Target, a DUF2283 domain-containing protein from an Anaerolineae bacterium: MTPYTHDYHRDADILEVFFADEEATAAVHLTPDIVLHFRAEDGRAISLIFNNFSHLARPDEYGPRAFRLEAEQWPEPLRAVVWRILTSAPANEWLVISSYYPPRVRRAIPLAAVRPVHVPAAL

Starting nanobody, numbered sequentially along the chain: QVQLVESGGGLVQAGGSLRLSCAASGFTVSNYNMYWYRQAPGKEREWVAAIIIIIDSTEYADSVKGRFTISRDNAKNTVYLQMNSLKPEDTAVYYCYVFKRRSYWGQGTQVTVSA

Structure prediction before any mutation:
Amino acid sequence: MTPYTHDYHRDADILEVFFADEEATAAVHLTPDIVLHFRAEDGRAISLIFNNFSHLARPDEYGPRAFRLEAEQWPEPLRAVVWRILTSAPANEWLVISSYYPPRVRRAIPLAAVRPVHVPAAL
Amino acid sequence: QVQLVESGGGLVQAGGSLRLSCAASGFTVSNYNMYWYRQAPGKEREWVAAIIIIIDSTEYADSVKGRFTISRDNAKNTVYLQMNSLKPEDTAVYYCYVFKRRSYWGQGTQVTVSA
């Protein structure tokens, strides 16, 4: 069994990535364009759904484009399990997590990028 | 077992309306993006509409925007495609589709729009 399967709907610009064949019990919007479905009870990742995928995956001159994770919009009881999912296999095989420290903001801003192996060369 | 069964196709005059239904079993439609595709004779299957769980939003191919509306009824586990202002170029077999670790397609329903 592969760790994930995926399907990209080119005309709709939607990418669906599935990690497990179970029904999710919870979902959070990582951004307005990305949803993580998971089982909150045991922290099992079920799927990542990307709208506007070509925009999210579009590289810049230094590599994959980083985008801001809107963790403050996630329900507070779910934040810890979501972070554990994002930093563990299988989700971390799709997204790399990093931090940005703006000079005038005292809080790190969490960022993510789609790993380059998953970005089509023709984007 | 995932199954998708389309219905509601038929023959209609240009300018008319039809509502297609996709009855789903083996999964809960509200947990997945649901899609309509169509295939005219001699052409590749093309995307028509999607209902997206992320923001309860809908997306449409340019050729059908403003005329077609995708919706769902979670109690009936059913997805609909309301097709208004039909044109002869809308003639095709319409398919319901879901990706749940693999692709699942319905058997399709024929829509024929006469001039």

The site comprises target strand residues Thr5, His6, Asp7, His9, Ile14, Glu16, Phe18, His29, His37, Ile49 and Asn51, with loop residues Asp11, Ala12 and Phe19 to Ala24. All structures are models, and all effects on binding are predicted from their interfaces rather than measured. Each design mutates the best nanobody so far, called the reference. The starting sequence, which has no reliable pose on the target, is the first reference.

With Asn31Tyr + Ile53Arg in place, the target is predicted to be engaged worse than by the reference. The mutations put an aromatic ring in CDR1 and a positive charge in CDR2. Neither nanobody docks reliably, so no contact explains the difference.

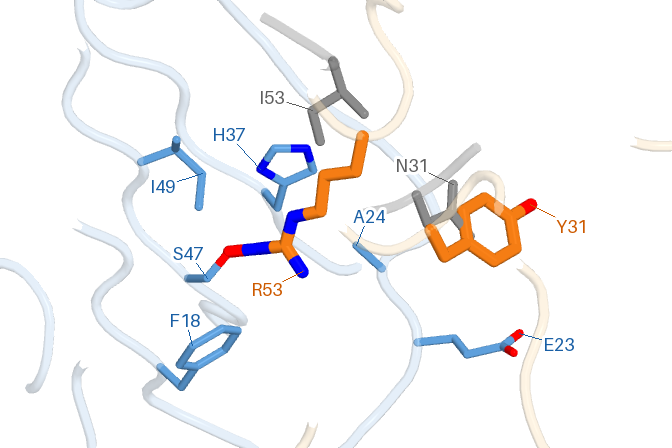
Asn31Tyr + Ile53Arg near target Phe18, Glu23 and His37, with old side chains gray, new ones orange and target residues blue. Here and below, any dashes link polar atoms that lie close in one sampled model; the discussion ignores those that don't recur across predictions.

Following Lys100Leu, predicted binding is reduced. The pose stays uncertain, but this lone mutation suggests that lysine suits this CDR3 position better than an uncharged, hydrophobic side chain.

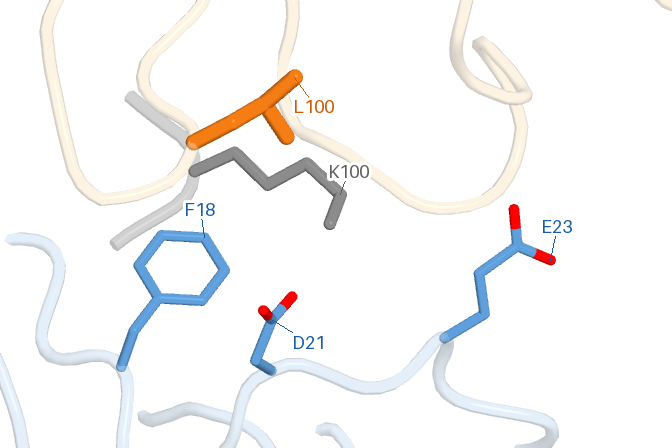
Lys100Leu with target Phe18, Asp21 and Glu23.

Against the reference, Phe99Arg + Lys100Leu is predicted to be worse. In effect, a positive charge moves back by one CDR3 position and an aromatic ring is lost. There is still no dependable pose to interpret.

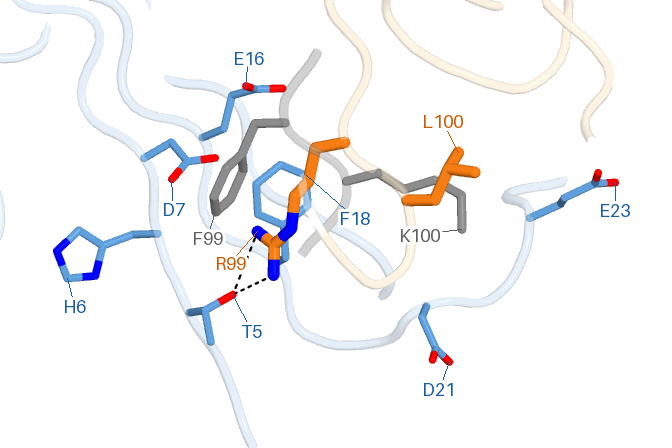
Phe99Arg + Lys100Leu with target Asp7, Glu16, Phe18 and Asp21.

Carrying Tyr97Gly + Phe99Lys, the nanobody is expected to bind less readily. CDR3 gives up two aromatic rings and with them potential packing surface, although the unsettled pose leaves that explanation tentative.

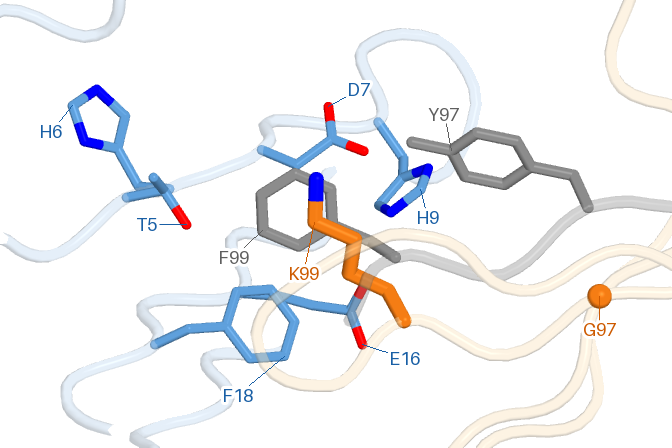
Tyr97Gly + Phe99Lys with target Asp7, His9, Glu16 and Phe18.

With Ile52Phe + Arg101Val, modelled engagement is poorer than for the reference. CDR2 gains bulk while CDR3 loses a long, charged side chain. No clear pose emerges, and the two effects cannot be separated.

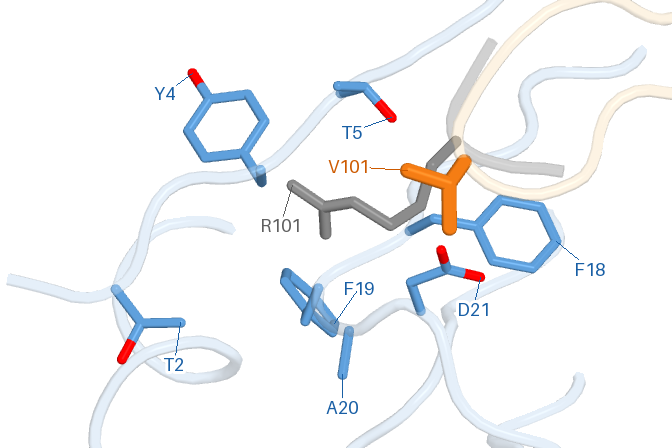
Arg101Val with target Thr5, Phe18, Ala20 and Asp21.

Following Phe99Ile + Lys100Arg, computed binding is reduced. Position 99 stays hydrophobic and position 100 stays positive, so shape may matter as well as character, but there are no trustworthy contacts to confirm this.

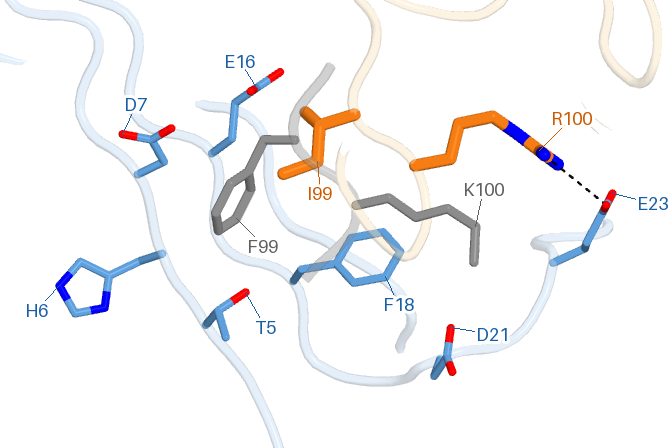
Phe99Ile + Lys100Arg with target Glu16, Phe18, Asp21 and Glu23.

Relative to the reference, Ile53Ser + Ile54Met is predicted to be better, and the nanobody now adopts a well-defined pose. In CDR2, Ser53 hydrogen-bonds to target His37, while Met54 packs against Ala27 and His37. A small polar residue and a flexible one plausibly fit here more easily than adjacent branched isoleucines, though this design cannot divide the credit. It becomes the reference.

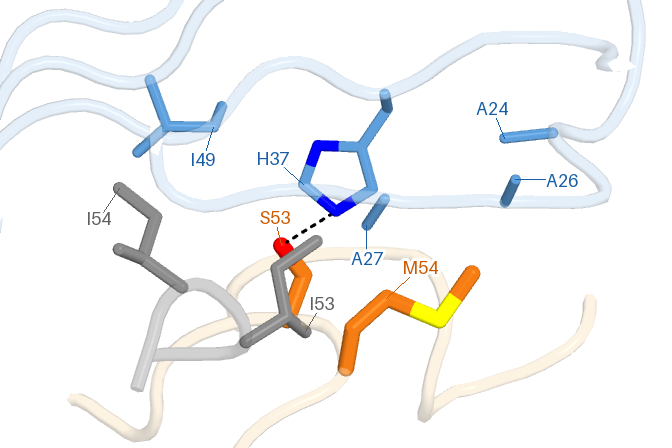
Ile53Ser + Ile54Met with target Ala27, His37 and Ile49, the old binder superposed on the new pose.

Bearing Tyr35Arg + Lys100Leu, the nanobody is predicted to bind far less readily. In the reference, Tyr35 of CDR1 both packs against and hydrogen-bonds to target His9 and Glu16, and Lys100 forms a salt bridge with target Asp21. The mutant has no reliable pose. Leucine cannot pair with an acid and arginine probably cannot reproduce the fit of the ring, so either mutation may contribute.

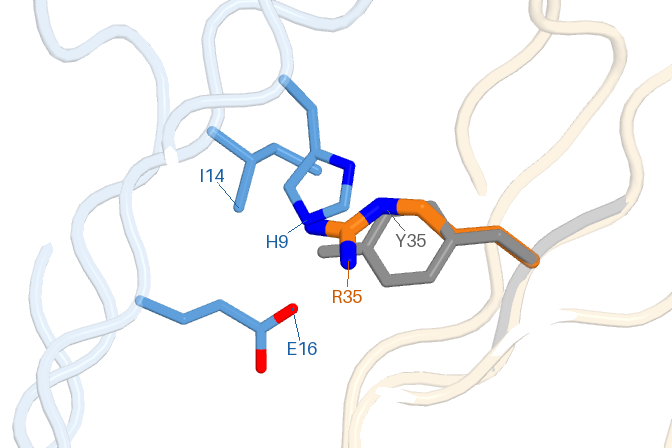
Tyr35Arg with target His9, Ile14 and Glu16, the variant superposed on the earlier pose.

With Ile52Tyr in place, the target is engaged worse in the model. Ile52 of CDR2 only grazes target Ile14 and Asn51, yet tyrosine leaves the pose undefined. There may be too little room for a ring, which would also fit the earlier design containing Phe52.

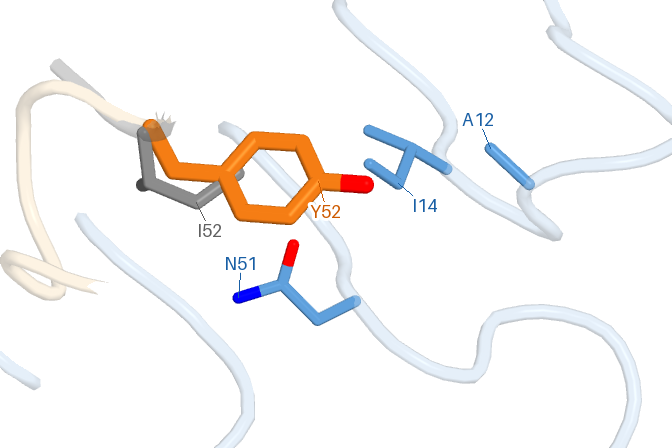
Ile52Tyr with target Ala12, Ile14 and Asn51, the variant superposed on the earlier pose.

Following Met54Ala + Phe99Tyr, predicted binding is greatly enhanced. Phe99 lies against target Thr5, His6, Asp7, Glu16 and Phe18. Tyr99 keeps most of that packing and adds hydrogen bonds to Thr5 and the His6 backbone. Ala54 trades the packing of methionine for glancing contact with target Ala27, Val35 and His37. The new hydroxyl is a plausible source of the gain, but reduced bulk at position 54 may also help. Both mutations are carried forward.

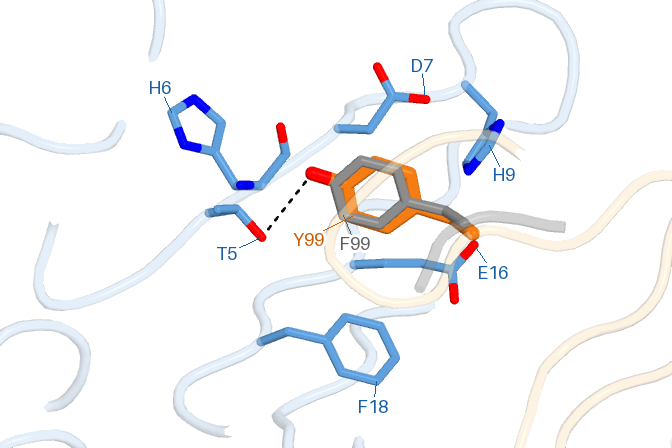
Phe99Tyr with target Thr5, His6, Asp7, Glu16 and Phe18.

Compared with the reference, Ile52Val + Tyr99Glu is computed to be worse. Glu99 loses the hydrogen bonds of tyrosine, packs only against target Asp7 and Phe18, and brings a negative charge close to Asp7, which is probably repulsive. Nearby, nanobody Arg101 loses its hydrogen bonds to target Thr5 and Phe19 and its packing against Ala20. Val52 merely brushes target Ile14, Ile49 and Asn51, whereas Ile52 packs against Asn51 in this reference.

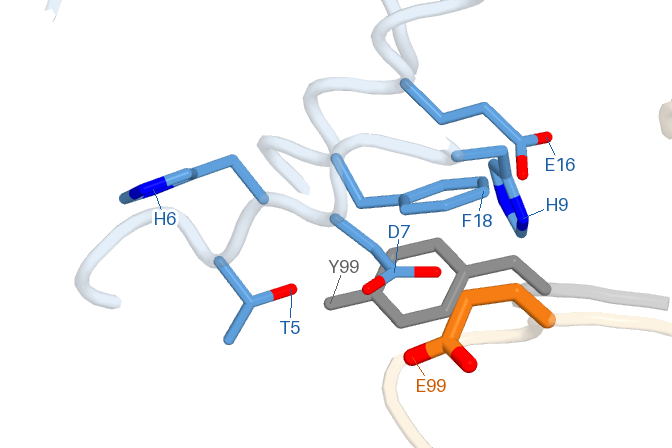
Tyr99Glu with target Thr5, Asp7, Glu16 and Phe18.

Carrying Asn33Ile + Ala50Pro, the nanobody is expected to bind much less readily. In the reference, Asn33 of CDR1 rests against target Glu16, and Ala50 of CDR2 lightly touches target Ile14. The mutant no longer docks reliably. Isoleucine puts a hydrophobic group beside an acid and proline may distort the nanobody strand, but neither effect is isolated.

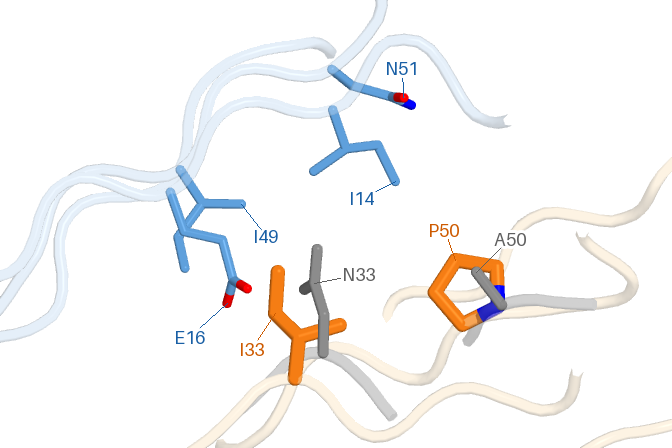
Asn33Ile + Ala50Pro with target Ile14, Glu16, Ile49 and Asn51.

With Ser53Val in place, predicted engagement is worse than for the reference. Valine cannot make the serine's hydrogen bond to target His37 and scarcely reaches that residue. Nanobody Ile52 gains packing against target Ile14, and Ala54 gains packing against Val35 and a backbone hydrogen bond to His29, but these apparently do not compensate. This single mutation supports a role for the Ser53 hydroxyl.

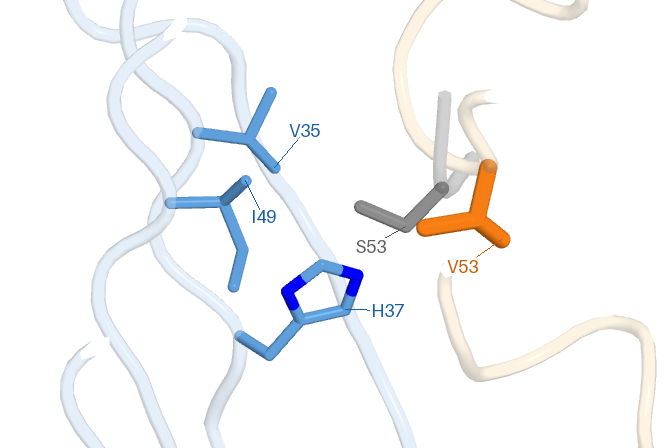
Ser53Val with target Val35, His37 and Ile49.

Following Gly26Ser, modelled binding is essentially unaltered. Neither residue at this CDR1 position makes a lasting contact with the target, which fits the neutral result. The reference keeps Gly26.

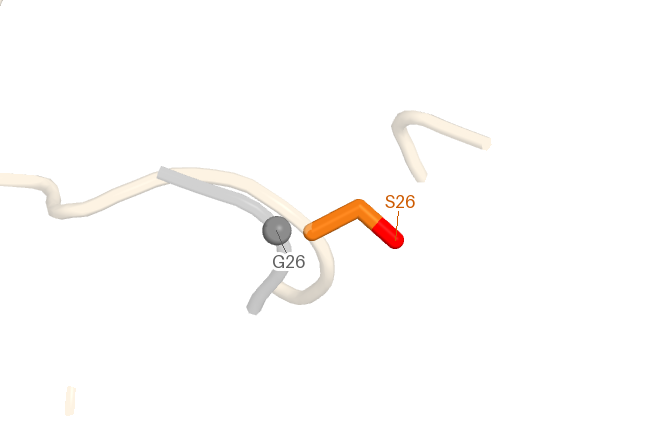
Gly26Ser, with no target residue close enough to be drawn.

Against the reference, Arg101Tyr is predicted to be better. Tyrosine retains the backbone hydrogen bond to target Thr5 and the packing against Thr5, Phe18, Ala20 and Asp21, and it packs against Phe19 where arginine hydrogen-bonds to the backbone. Nanobody Lys100 gains a salt bridge with target Glu23 but loses a hydrogen bond to the Asp21 backbone, and nanobody Asn31 loses one to Glu23. The broad ring and the added charge pair probably outweigh these losses. This design becomes the reference.

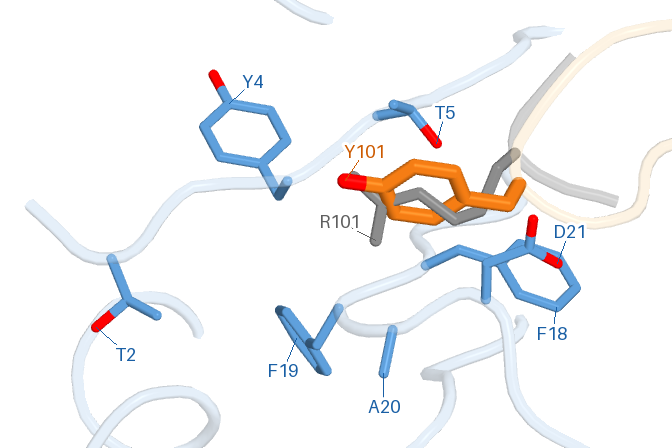
Arg101Tyr with target Thr5, Phe18, Phe19, Ala20 and Asp21.

Bearing Ala54Ile + Tyr99Phe, the nanobody is predicted to bind about as well as before. Phe99 preserves the ring's packing but loses the hydrogen bonds to target Thr5 and His6. Ile54 packs against target Ala27 and His37, whereas Ala54 only skims His29 in this reference, and nanobody Arg102 gains a salt bridge with target Asp21. Gains may offset losses, or the Tyr99 hydroxyl may matter less than its contacts suggest. The reference is unchanged.

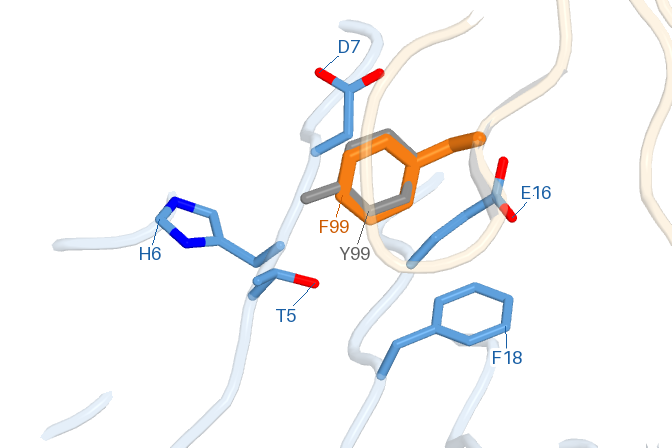
Tyr99Phe with target Thr5, His6, Asp7, Glu16 and Phe18.

The best design overall carries Ile53Ser + Ile54Ala + Phe99Tyr + Arg101Tyr. It has a well-defined modelled interface and is predicted to bind far better than the starting nanobody.

Final sequence: QVQLVESGGGLVQAGGSLRLSCAASGFTVSNYNMYWYRQAPGKEREWVAAIISAIDSTEYADSVKGRFTISRDNAKNTVYLQMNSLKPEDTAVYYCYVYKYRSYWGQGTQVTVSA

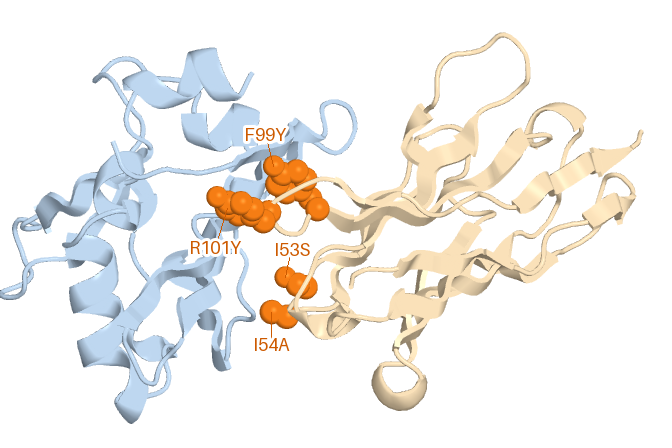
The final complex, with the target pale blue, the nanobody pale orange and side chains that differ from the start shown as orange spheres.

The predictions favor a binder that covers this target's strands with aromatic rings and supplies hydrogen-bonding partners for its histidines and acids. Position 99 suits tyrosine or phenylalanine across target Thr5 to Asp7, Glu16 and Phe18, and position 101 suits tyrosine against Phe18 to Asp21. Position 100 favors lysine, which pairs with target Asp21 and Glu23. Position 53 favors a small hydroxyl-bearing residue facing target His37, while position 54 accommodates alanine or isoleucine in the combinations tried.

Nanobody Tyr35 against target His9 and Glu16, Tyr97 against Asp7 and His9, and Asn33 against Glu16 appear worth keeping, though each is replaced only alongside another mutation. The remaining modelled contacts are untested: nanobody Tyr32 with target Phe18 and Glu23, Ile55 with His29, and the framework residues Tyr37 with His9 and Trp47 with Asp11 and Ala12. The predictions disfavor a large ring at position 52, valine at 53 and leucine at 100. On the weaker evidence of paired mutations, they also argue against proline at 50 and nonaromatic residues at 99, including an acid beside target Asp7.